# Editing an antibody Fv against the YEATS2 YEATS domain

The target is the YEATS domain of human YEATS domain-containing protein 2: ETSRLFVKKTIVVGNVSKYIPPDKREENDQSTHKWMVYVRGSRREPSINHFVKKVWFFLHPSYKPNDLVEVREPPFHLTRRGWGEFPVRVQVHFKDSQNKRIDIIHNLKLDRTYTGLQTLGAETVVDVELHRHSLGEDCIYPQSSE

The starting Fv, with heavy (HC) and light (LC) chains each numbered sequentially: VH: QVQLQESGPGLVKPSETLSLTCTVSGFSVDDINWHWVRQAPGKGLEWLGVILDLGITYYNTPFTSRLTISVDTSKNQFSLKLSSVTAADTAVYYCARSYYSPIDHWGQGTLVTVSS VL: EIVLTQSPDFQSVTPKEKVTITCRASQSVDEFLHWYQQKPDQSPKLLIKHATELQSGIPSRFSGSGSGTDFTLTINSLEAEDAATYYCQQTFKYTKTFGQGTKLEIK

In silico complex, binder last:
């Protein structure tokens, strides 16, 4: 069946953040938060670098000229300071070119406790179907004799 | 220019905690990863662990029960604590940094001897 | 854990000769293999990143090749200042590992 040609993988895009109190802010820095966006696999398979070639993070235009960041190896994280919530476009490029790249739109959610402690923002979960070839040895399926 | 300088006691008694500090000067850039690497006399390099932004750490497997890496952003410092040391922990300890890439800057190293 | 095995452990070489050092990974690390040089009593210095990319400021006589499990560092015309110990490192996993080192001496 088609499952022998494809394997389903889970990709999670999430963020954490913390509030920066006014007395700890740098001069001329209007940022109120430090946030991190992460890209990982499922809890059972957290590593994605065996099938992901690279990740592009597209940020709000206010980050120009640094509004596109490429990450080619783990950890697939991006940390920035900012003051607003916006959709982060996370473009995942796969090692096998038969698997077309995908965009995952993650709505960044900033901390609202204002304690200075790190809080979980949001998570965006996507399932993708990848050609078995692109997964190498990890995609070996037992053969059924039924 | 990024500069890294290790500091701490050069002699530590067995069973005690080795404690080192790395002072960072020369810039402030998000997504910098801060590493500790050691080298026993006459031996090769051994990666100990890393601390990322927001305090996330990854430790080399043999050290997960004894190693703590932490950061003090107000002092531009990060630190190493290695508990229950033995003579096998005698080494030159390096702090180092990476930025979306392998380690590209190293401290000068500091020798720590574990001896009675 | 990814184990990196370098070969040879030690090599005595003559200036102007071509030198080749290998690094074998116990499993694929794709291109995430890097080379460092460490001169006596000095900190390591990054030479080659991502298997083939020459680090800024490193002489062009150094080059790297390979991918997956087999990697090579080449010094095309050895100079006396190249006497050092060379280490490979993988960053494919979150936990980084180094090879055991290859010491080069000048005859």
């Amino acid at each position: 069946e088609t499952s022998r040609l494809f394997v389903k993988k889970t990709i999670v895009v999430g963020n954490v953040s913390k509030y920066i109190p006014p007395d700890k802010r740098e001069e001329n820095d209007q940022s109120t938060h430090k946030w991190m966006v992460y890209v990982r696999g499922s809890r059972r398979e957290p590593s994605i670098n065996h099938f992901v070639k690279k990740v592009w993070f597209f940020l709000h235009p206010s980050y120009k000229p640094n509004d596109l960041v490429e990450v080619r190896e783990p950890p697939f994280h991006l940390t920035r300071r900012g003051w607003g919530e916006f959709p982060v476009r996370v473009q995942v490029h796969f090692k096998d070119s038969q698997n077309k790249r995908i965009d995952i739109i993650h709505n960044l959610k900033l901390d609202r406790t204002y304690t200075g402690l790190q809080t979980l923002g949001a998570e965006t979960v996507v399932d993708v179907e990848l050609h078995r070839h692109s997964l190498g040895e990890d995609c070996i399926y037992p053969q059924s004799s039924e | 220019q990024v500069q890294l300088q290790e500091s701490g006691p050069g002699l530590v008694k067995p069973s005690e905690t080795l404690s080192l500090t790395c002072t960072v000067s020369g810039f402030s850039v998000d997504d910098i990863n801060w590493h500790w690497v050691r080298q026993a006399p006459g031996k090769g390099l051994e990666w100990l662990g890393v601390i990322l932004d927001l305090g996330i750490t990854y430790y080399n497997t043999p050290f997960t029960s004894r190693l703590t890496i932490s950061v003090d952003t107000s002092k531009n410092q990060f630190s190493l604590k290695l508990s229950s040391v033995t003579a096998a922990d005698t080494a030159v300890y390096y702090c180092a940094r990476s930025y979306y890439s392998p380690i590209d800057h190293w401290g000068q190293g500091t020798l720590v001897t574990v001896s009675s | 854990e990814i184990v990196l095995t370098q070969s040879p452990d030690f090599q005595s070489v003559t200036p102007k000769e071509k030198v080749t050092i290998t690094c074998r990974a116990s499993q694929s690390v794709d291109e995430f293999l890097h080379w460092y040089q460490q001169k006596p009593d000095q900190s390591p210095k990054l030479l080659i990143k991502h298997a083939t990319e020459l680090q800024s400021g490193i002489p062009s006589r150094f080059s790297g090749s390979g991918s997956g499990t087999d990697f090579t560092l080449t010094i095309n015309s050895l100079e006396a200042e190249d006497a050092a110990t060379y280490y490979c490192q993988q960053t494919f996993k979150y936990t980084k590992t180094f090879g055991q080192g290859t010491k080069l001496e000048i005859k």

All structures and effects on binding here are a prediction model's presumably reasonable guesses, not measurements.

## Mutant 1

What happens with HC I56D, LC E31D and LC Y94W?

In the starting template, HC I56 rests on target M36, LC E31 forms a salt bridge with target R72, and LC Y94 lies against target P74 and P75. Predicted affinity decreases sharply, so the template stays. The mutant cannot be placed reliably, leaving the cause uncertain, though a carboxylate probably suits the nonpolar methionine poorly.

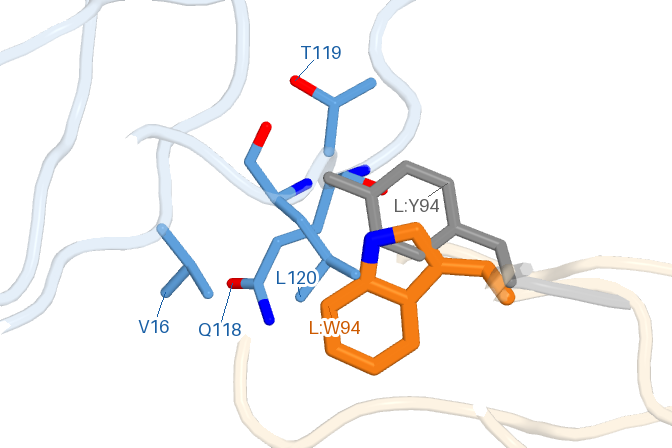
LC Y94W near target V16, Q118, T119 and L120, with the template overlaid on the mutant's pose (old side chain gray, new orange, target blue). These views use one predicted model apiece and draw its polar contacts as dashes; the description keeps to bonds found in a majority of the models.

## Mutant 2

What do HC D53E, HC I56F and LC F92H do?

HC D53 pairs with target K34 and touches T79, HC I56 meets target M36, and LC F92 contacts target N49. This mutant is a better predicted binder and becomes the template. The longer HC E53 keeps the salt bridge and adds a hydrogen bond to target T79. HC F56 spreads over target V16, M36 and Y38, while LC H92 hydrogen-bonds to target K95. Any of these could contribute.

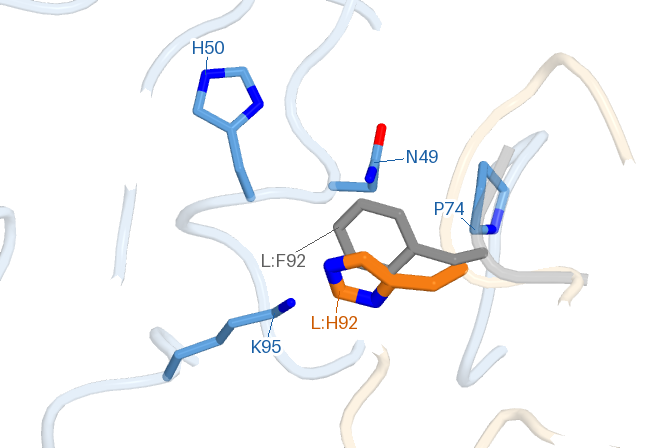
LC F92H beside target N49, H50, P74 and K95.

## Mutant 3

How do HC L52Y and LC H92F fare?

HC L52 sits against target P75 and H77, and LC H92 hydrogen-bonds to target N49 and K95. Predicted affinity is about unchanged, and neither edit is kept. HC Y52 touches only target P75, and LC F92 leans on target K95 without either bond. New heavy-chain contacts with target Q143 and S145 may offset the losses.

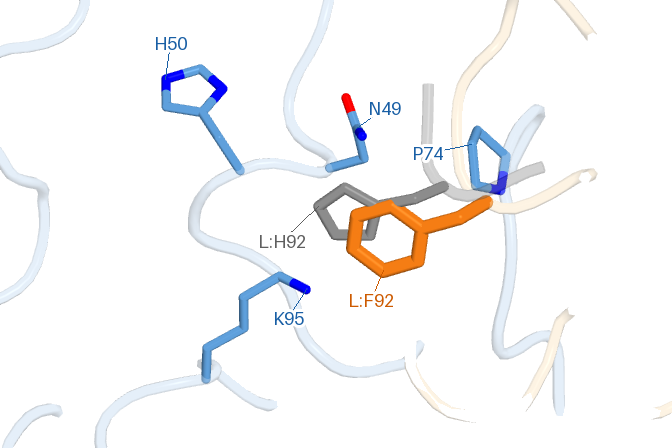
LC H92F with target N49, H50, P74 and K95.

## Mutant 4

What if HC L52Y comes with HC F56I and LC K96Y?

HC L52 touches target P75 and H77, HC F56 covers target V16, M36 and Y38, and LC K96 hydrogen-bonds to the backbone of target P74. By the model, the mutant is far more likely to bind, and all three edits carry forward. Both new HC residues keep the same partners, while LC Y96 has no lasting target contact, so the contacts do not readily explain the gain.

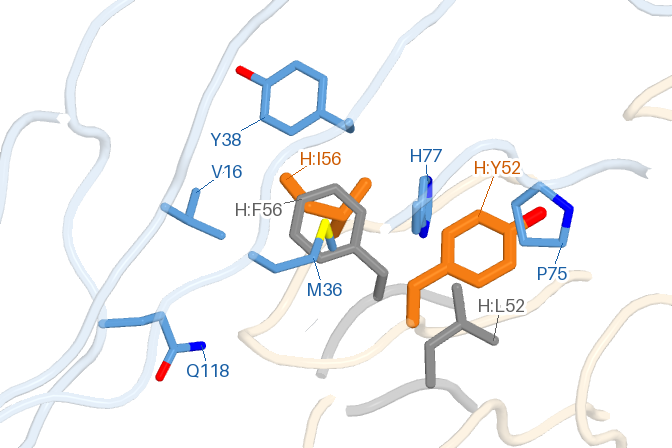
HC F56I and L52Y among target V16, M36, Y38, P75 and H77.

## Mutant 5

What comes of HC G55L, HC P102K and LC K93S?

HC G55 and P102 only graze target Q118 and E73, respectively, while LC K93 lies along target S47 and H50. The mutant is about level by the score, and the template stands. HC L55 now presses on target Q118, HC K102 pairs with target E73, and LC S93 hydrogen-bonds to target S47. However, HC D30 loses its salt bridges to target K18 and K34, perhaps cancelling those gains.

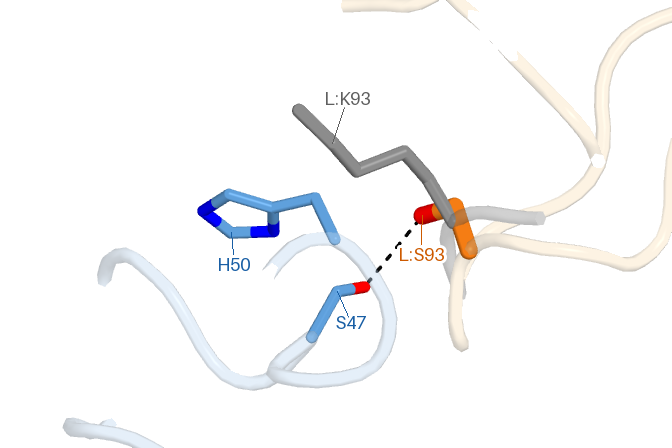
LC K93S next to target S47 and H50.

## Mutant 6

How does the design respond to HC L54S, HC I56V and LC Y94N?

HC L54 nestles among target V16, K18, K34, W35, M36 and Q118, with HC I56 alongside on target V16, M36 and Y38. LC Y94 contacts target P46, S47 and P75. The result is a much poorer predicted binder and is discarded. No dependable pose emerges, but all three edits remove nonpolar surface, which plausibly leaves these patches poorly covered.

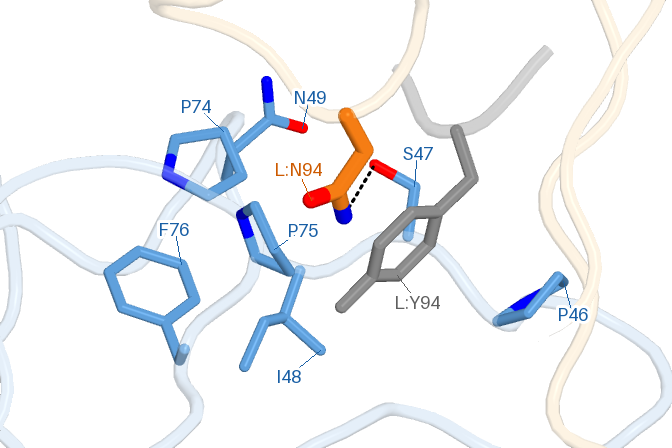
LC Y94N near target P46, S47, P74 and P75.

## Mutant 7

What follows from HC Y52L, HC E53N and LC F32N?

HC Y52 rests on target P75 and H77, HC E53 bonds with target K34 and T79, and LC F32 touches target N49, E73 and P74. Predicted affinity decreases greatly, and the edits are dropped. The pose is too uncertain to read, though losing two rings and the charge facing target K34 could be responsible.

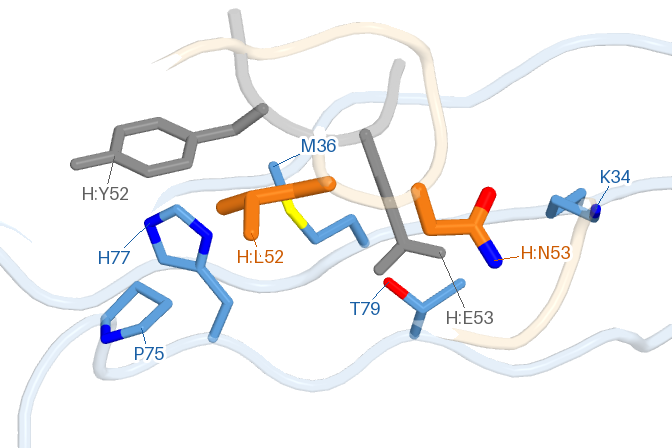
HC E53N and Y52L with target K34, P75, H77 and T79.

## Mutant 8

What is the effect of HC Y58V, Y100F and S101R?

HC Y58 touches target P46, HC Y100 lies across target V71, E73 and P75, and HC S101 hydrogen-bonds to target E73. Far inferior by the score, this mutant is set aside, and it has no trustworthy pose. Arginine might seem a natural partner for glutamate, but it may be too bulky here, and neither tyrosine edit can be ruled out.

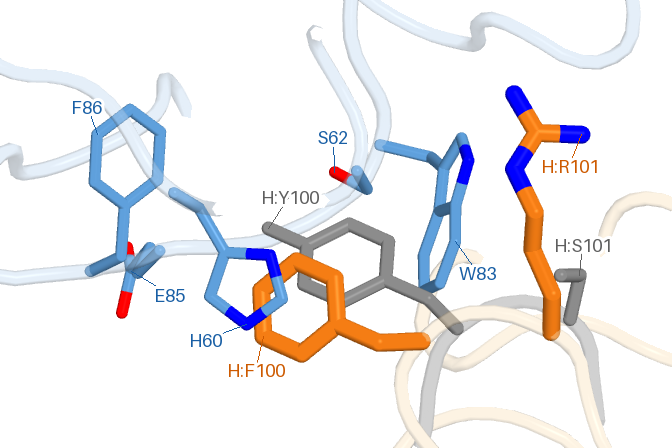
HC Y100F and S101R near target H60, S62, W83, E85 and F86, with the template overlaid on the mutant's pose.

## Mutant 9

Where do HC N33Y and LC H92F lead?

HC N33 hardly reaches target P75, while LC H92 touches target N49 and H50 and hydrogen-bonds to the former. Predicted affinity increases, making this the template. HC Y33 settles against target P75, and LC F92 keeps both neighbors. Aromatic rings stack well on proline, so the tyrosine is a plausible contributor, although it is not tested alone.

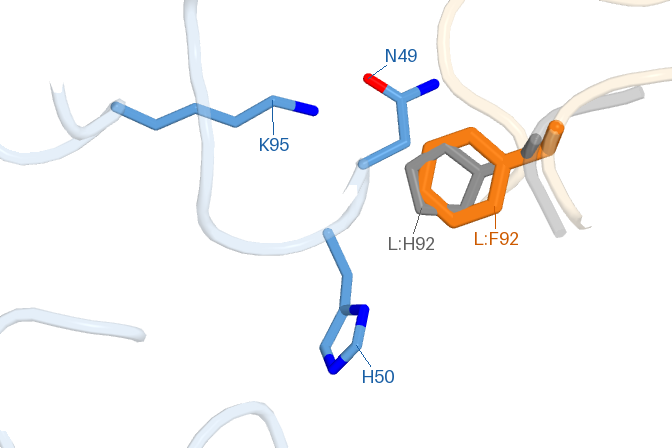
LC H92F beside target N49, H50 and K95.

## Mutant 10

What about HC D30E, HC L54S and LC Y94D?

HC D30 forms salt bridges with target K18 and K34, and HC L54 fills the patch around target W35 and M36. LC Y94 meets target P46, P74 and P75 and bonds to nearby backbone. The mutant is much less likely to bind, by the model, and is not kept. The pose shifts: HC E30 pairs with target R80, HC S54 retains little of leucine's packing, and LC D94 only skims target P46 and S47. As in mutant 6, polar residues at two nonpolar sites are a likely cost.

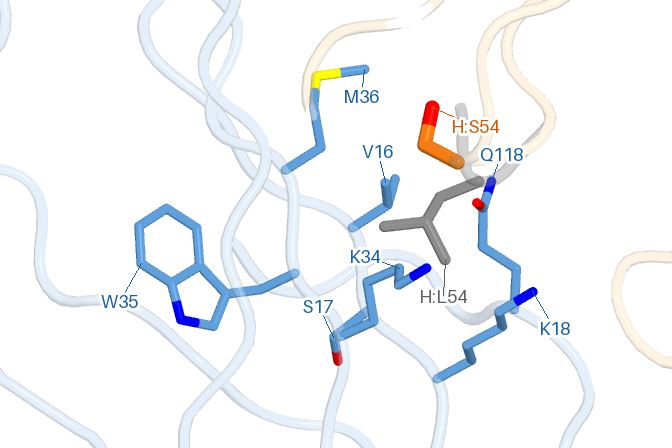
HC L54S amid target V16, K18, K34, W35, M36 and Q118.

## Mutant 11

How do HC D30E, Y33F and Y100M play out?

HC D30 pairs with target K18 and K34, and HC Y33 touches target P75. HC Y100 spans target V71, E73, P74 and P75 and hydrogen-bonds to the H77 backbone. A large decrease in predicted affinity leaves the template in place. HC E30 keeps only target K18, and neither HC F33 nor M100 holds a stable contact. The tyrosines, hydroxyls included, may therefore matter, as may the shorter acid.

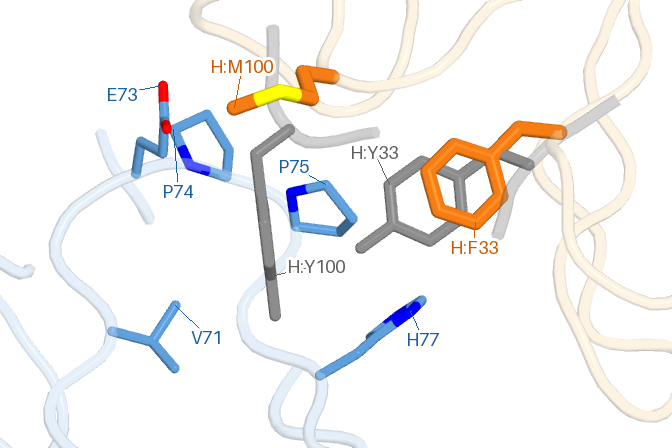
HC Y100M and Y33F by target V71, E73, P74, P75 and H77.

## Mutant 12

What changes with LC K93E and Y94L?

LC K93 lies against target S47 and H50. LC Y94 touches target P46, P74 and P75 and hydrogen-bonds to target V39, S47 and F76. The mutant is slightly superior by the score and takes over as template. LC E93 adds a hydrogen bond to target H50, while LC L94 keeps target P46, P75 and the backbone bond to S47. This suggests that LC position 94 needs nonpolar packing more than a ring.

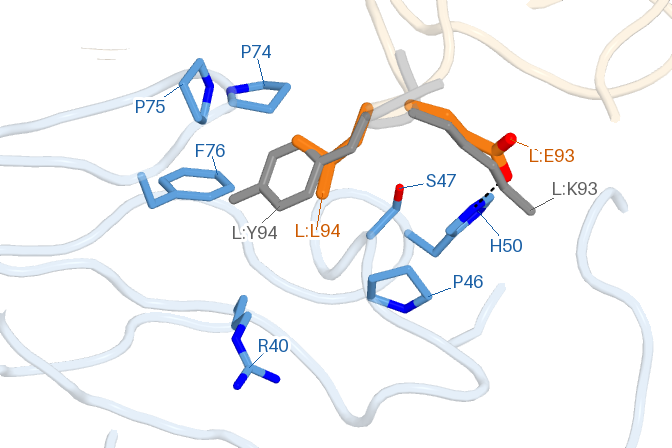
LC Y94L and K93E with target P46, S47, H50, P74 and P75.

## Mutant 13

What results from HC E53P, LC D30S and LC T91S?

HC E53 hydrogen-bonds to target T79, LC D30 pairs with target K95, and LC T91 brushes target P74. This is a far poorer predicted binder, so the template holds. HC P53 scarcely meets the target, LC S30 loses the salt bridge, and LC S91 remains marginal. Removing both acids probably hurts, and proline may also distort its loop.

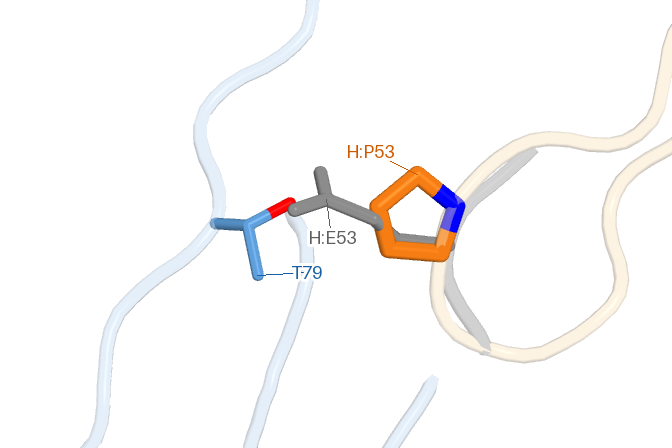
HC E53P next to target T79.

## Mutant 14

What do HC Y100L, LC F32N and LC E93L bring?

HC Y100 covers target V71, E73 and P75 and bonds to the H77 backbone. LC F32 rests on target E73, and LC E93 bonds to target H50. Predicted affinity decreases steeply, and the edits are rejected. HC L100 and LC N32 make only glancing contact, and LC L93 keeps just target S47. Losing both rings around target E73 is a plausible cause.

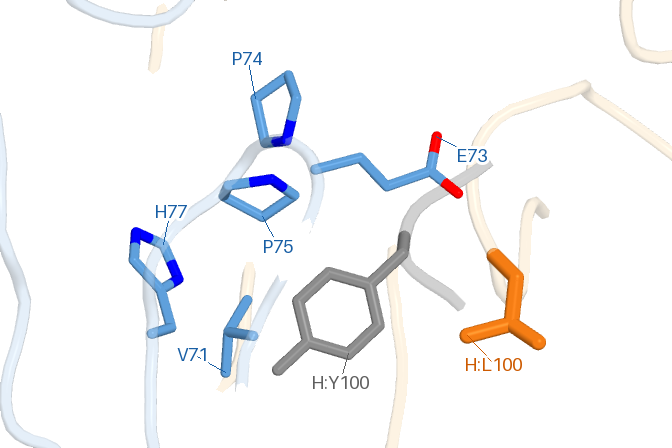
HC Y100L near target V71, E73, P74, P75 and H77.

## What does this target want from a binder?

The best design is mutant 12, a far better predicted binder than the start. It carries HC N33Y, L52Y and D53E with LC K93E, Y94L and K96Y: VH: QVQLQESGPGLVKPSETLSLTCTVSGFSVDDIYWHWVRQAPGKGLEWLGVIYELGITYYNTPFTSRLTISVDTSKNQFSLKLSSVTAADTAVYYCARSYYSPIDHWGQGTLVTVSS VL: EIVLTQSPDFQSVTPKEKVTITCRASQSVDEFLHWYQQKPDQSPKLLIKHATELQSGIPSRFSGSGSGTDFTLTINSLEAEDAATYYCQQTFELTYTFGQGTKLEIK

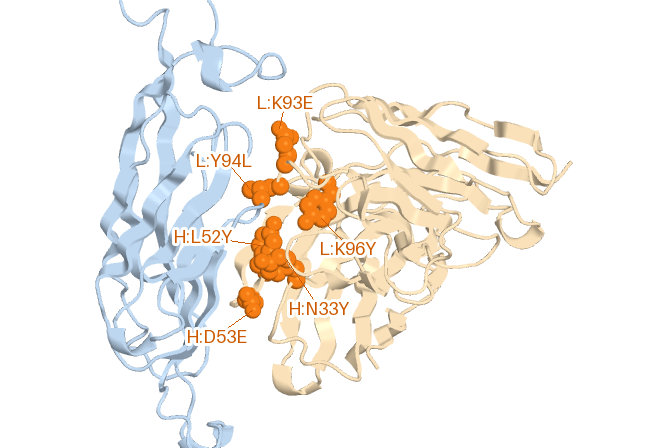
The final complex, with the target pale blue, the binder pale orange and side chains that differ from the start as orange spheres.

The predictions favor aromatic residues around the target stretch from V71 to H77: tyrosines at HC 33, 52 and 100 and phenylalanine at LC 32, with HC S101 and LC H50 hydrogen-bonding to target E73. They favor nonpolar side chains at HC 54 and 56, against target V16 and M36, and leucine or tyrosine at LC 94, against target P46 and P75. Nearby, LC F92 covers target N49 and H50.

Acids complete the modelled interface. HC D30 and D31 meet target K34, the former also reaching K18, while HC E53 meets target T79, LC D30 target K95, and LC E93 target H50.

The predictions disfavor combinations that put small polar residues at HC 54, LC 32 or LC 94, replace HC Y100, lengthen HC D30 or remove the acid at HC 53. Because the edits come in groups, each single-position preference remains an inference.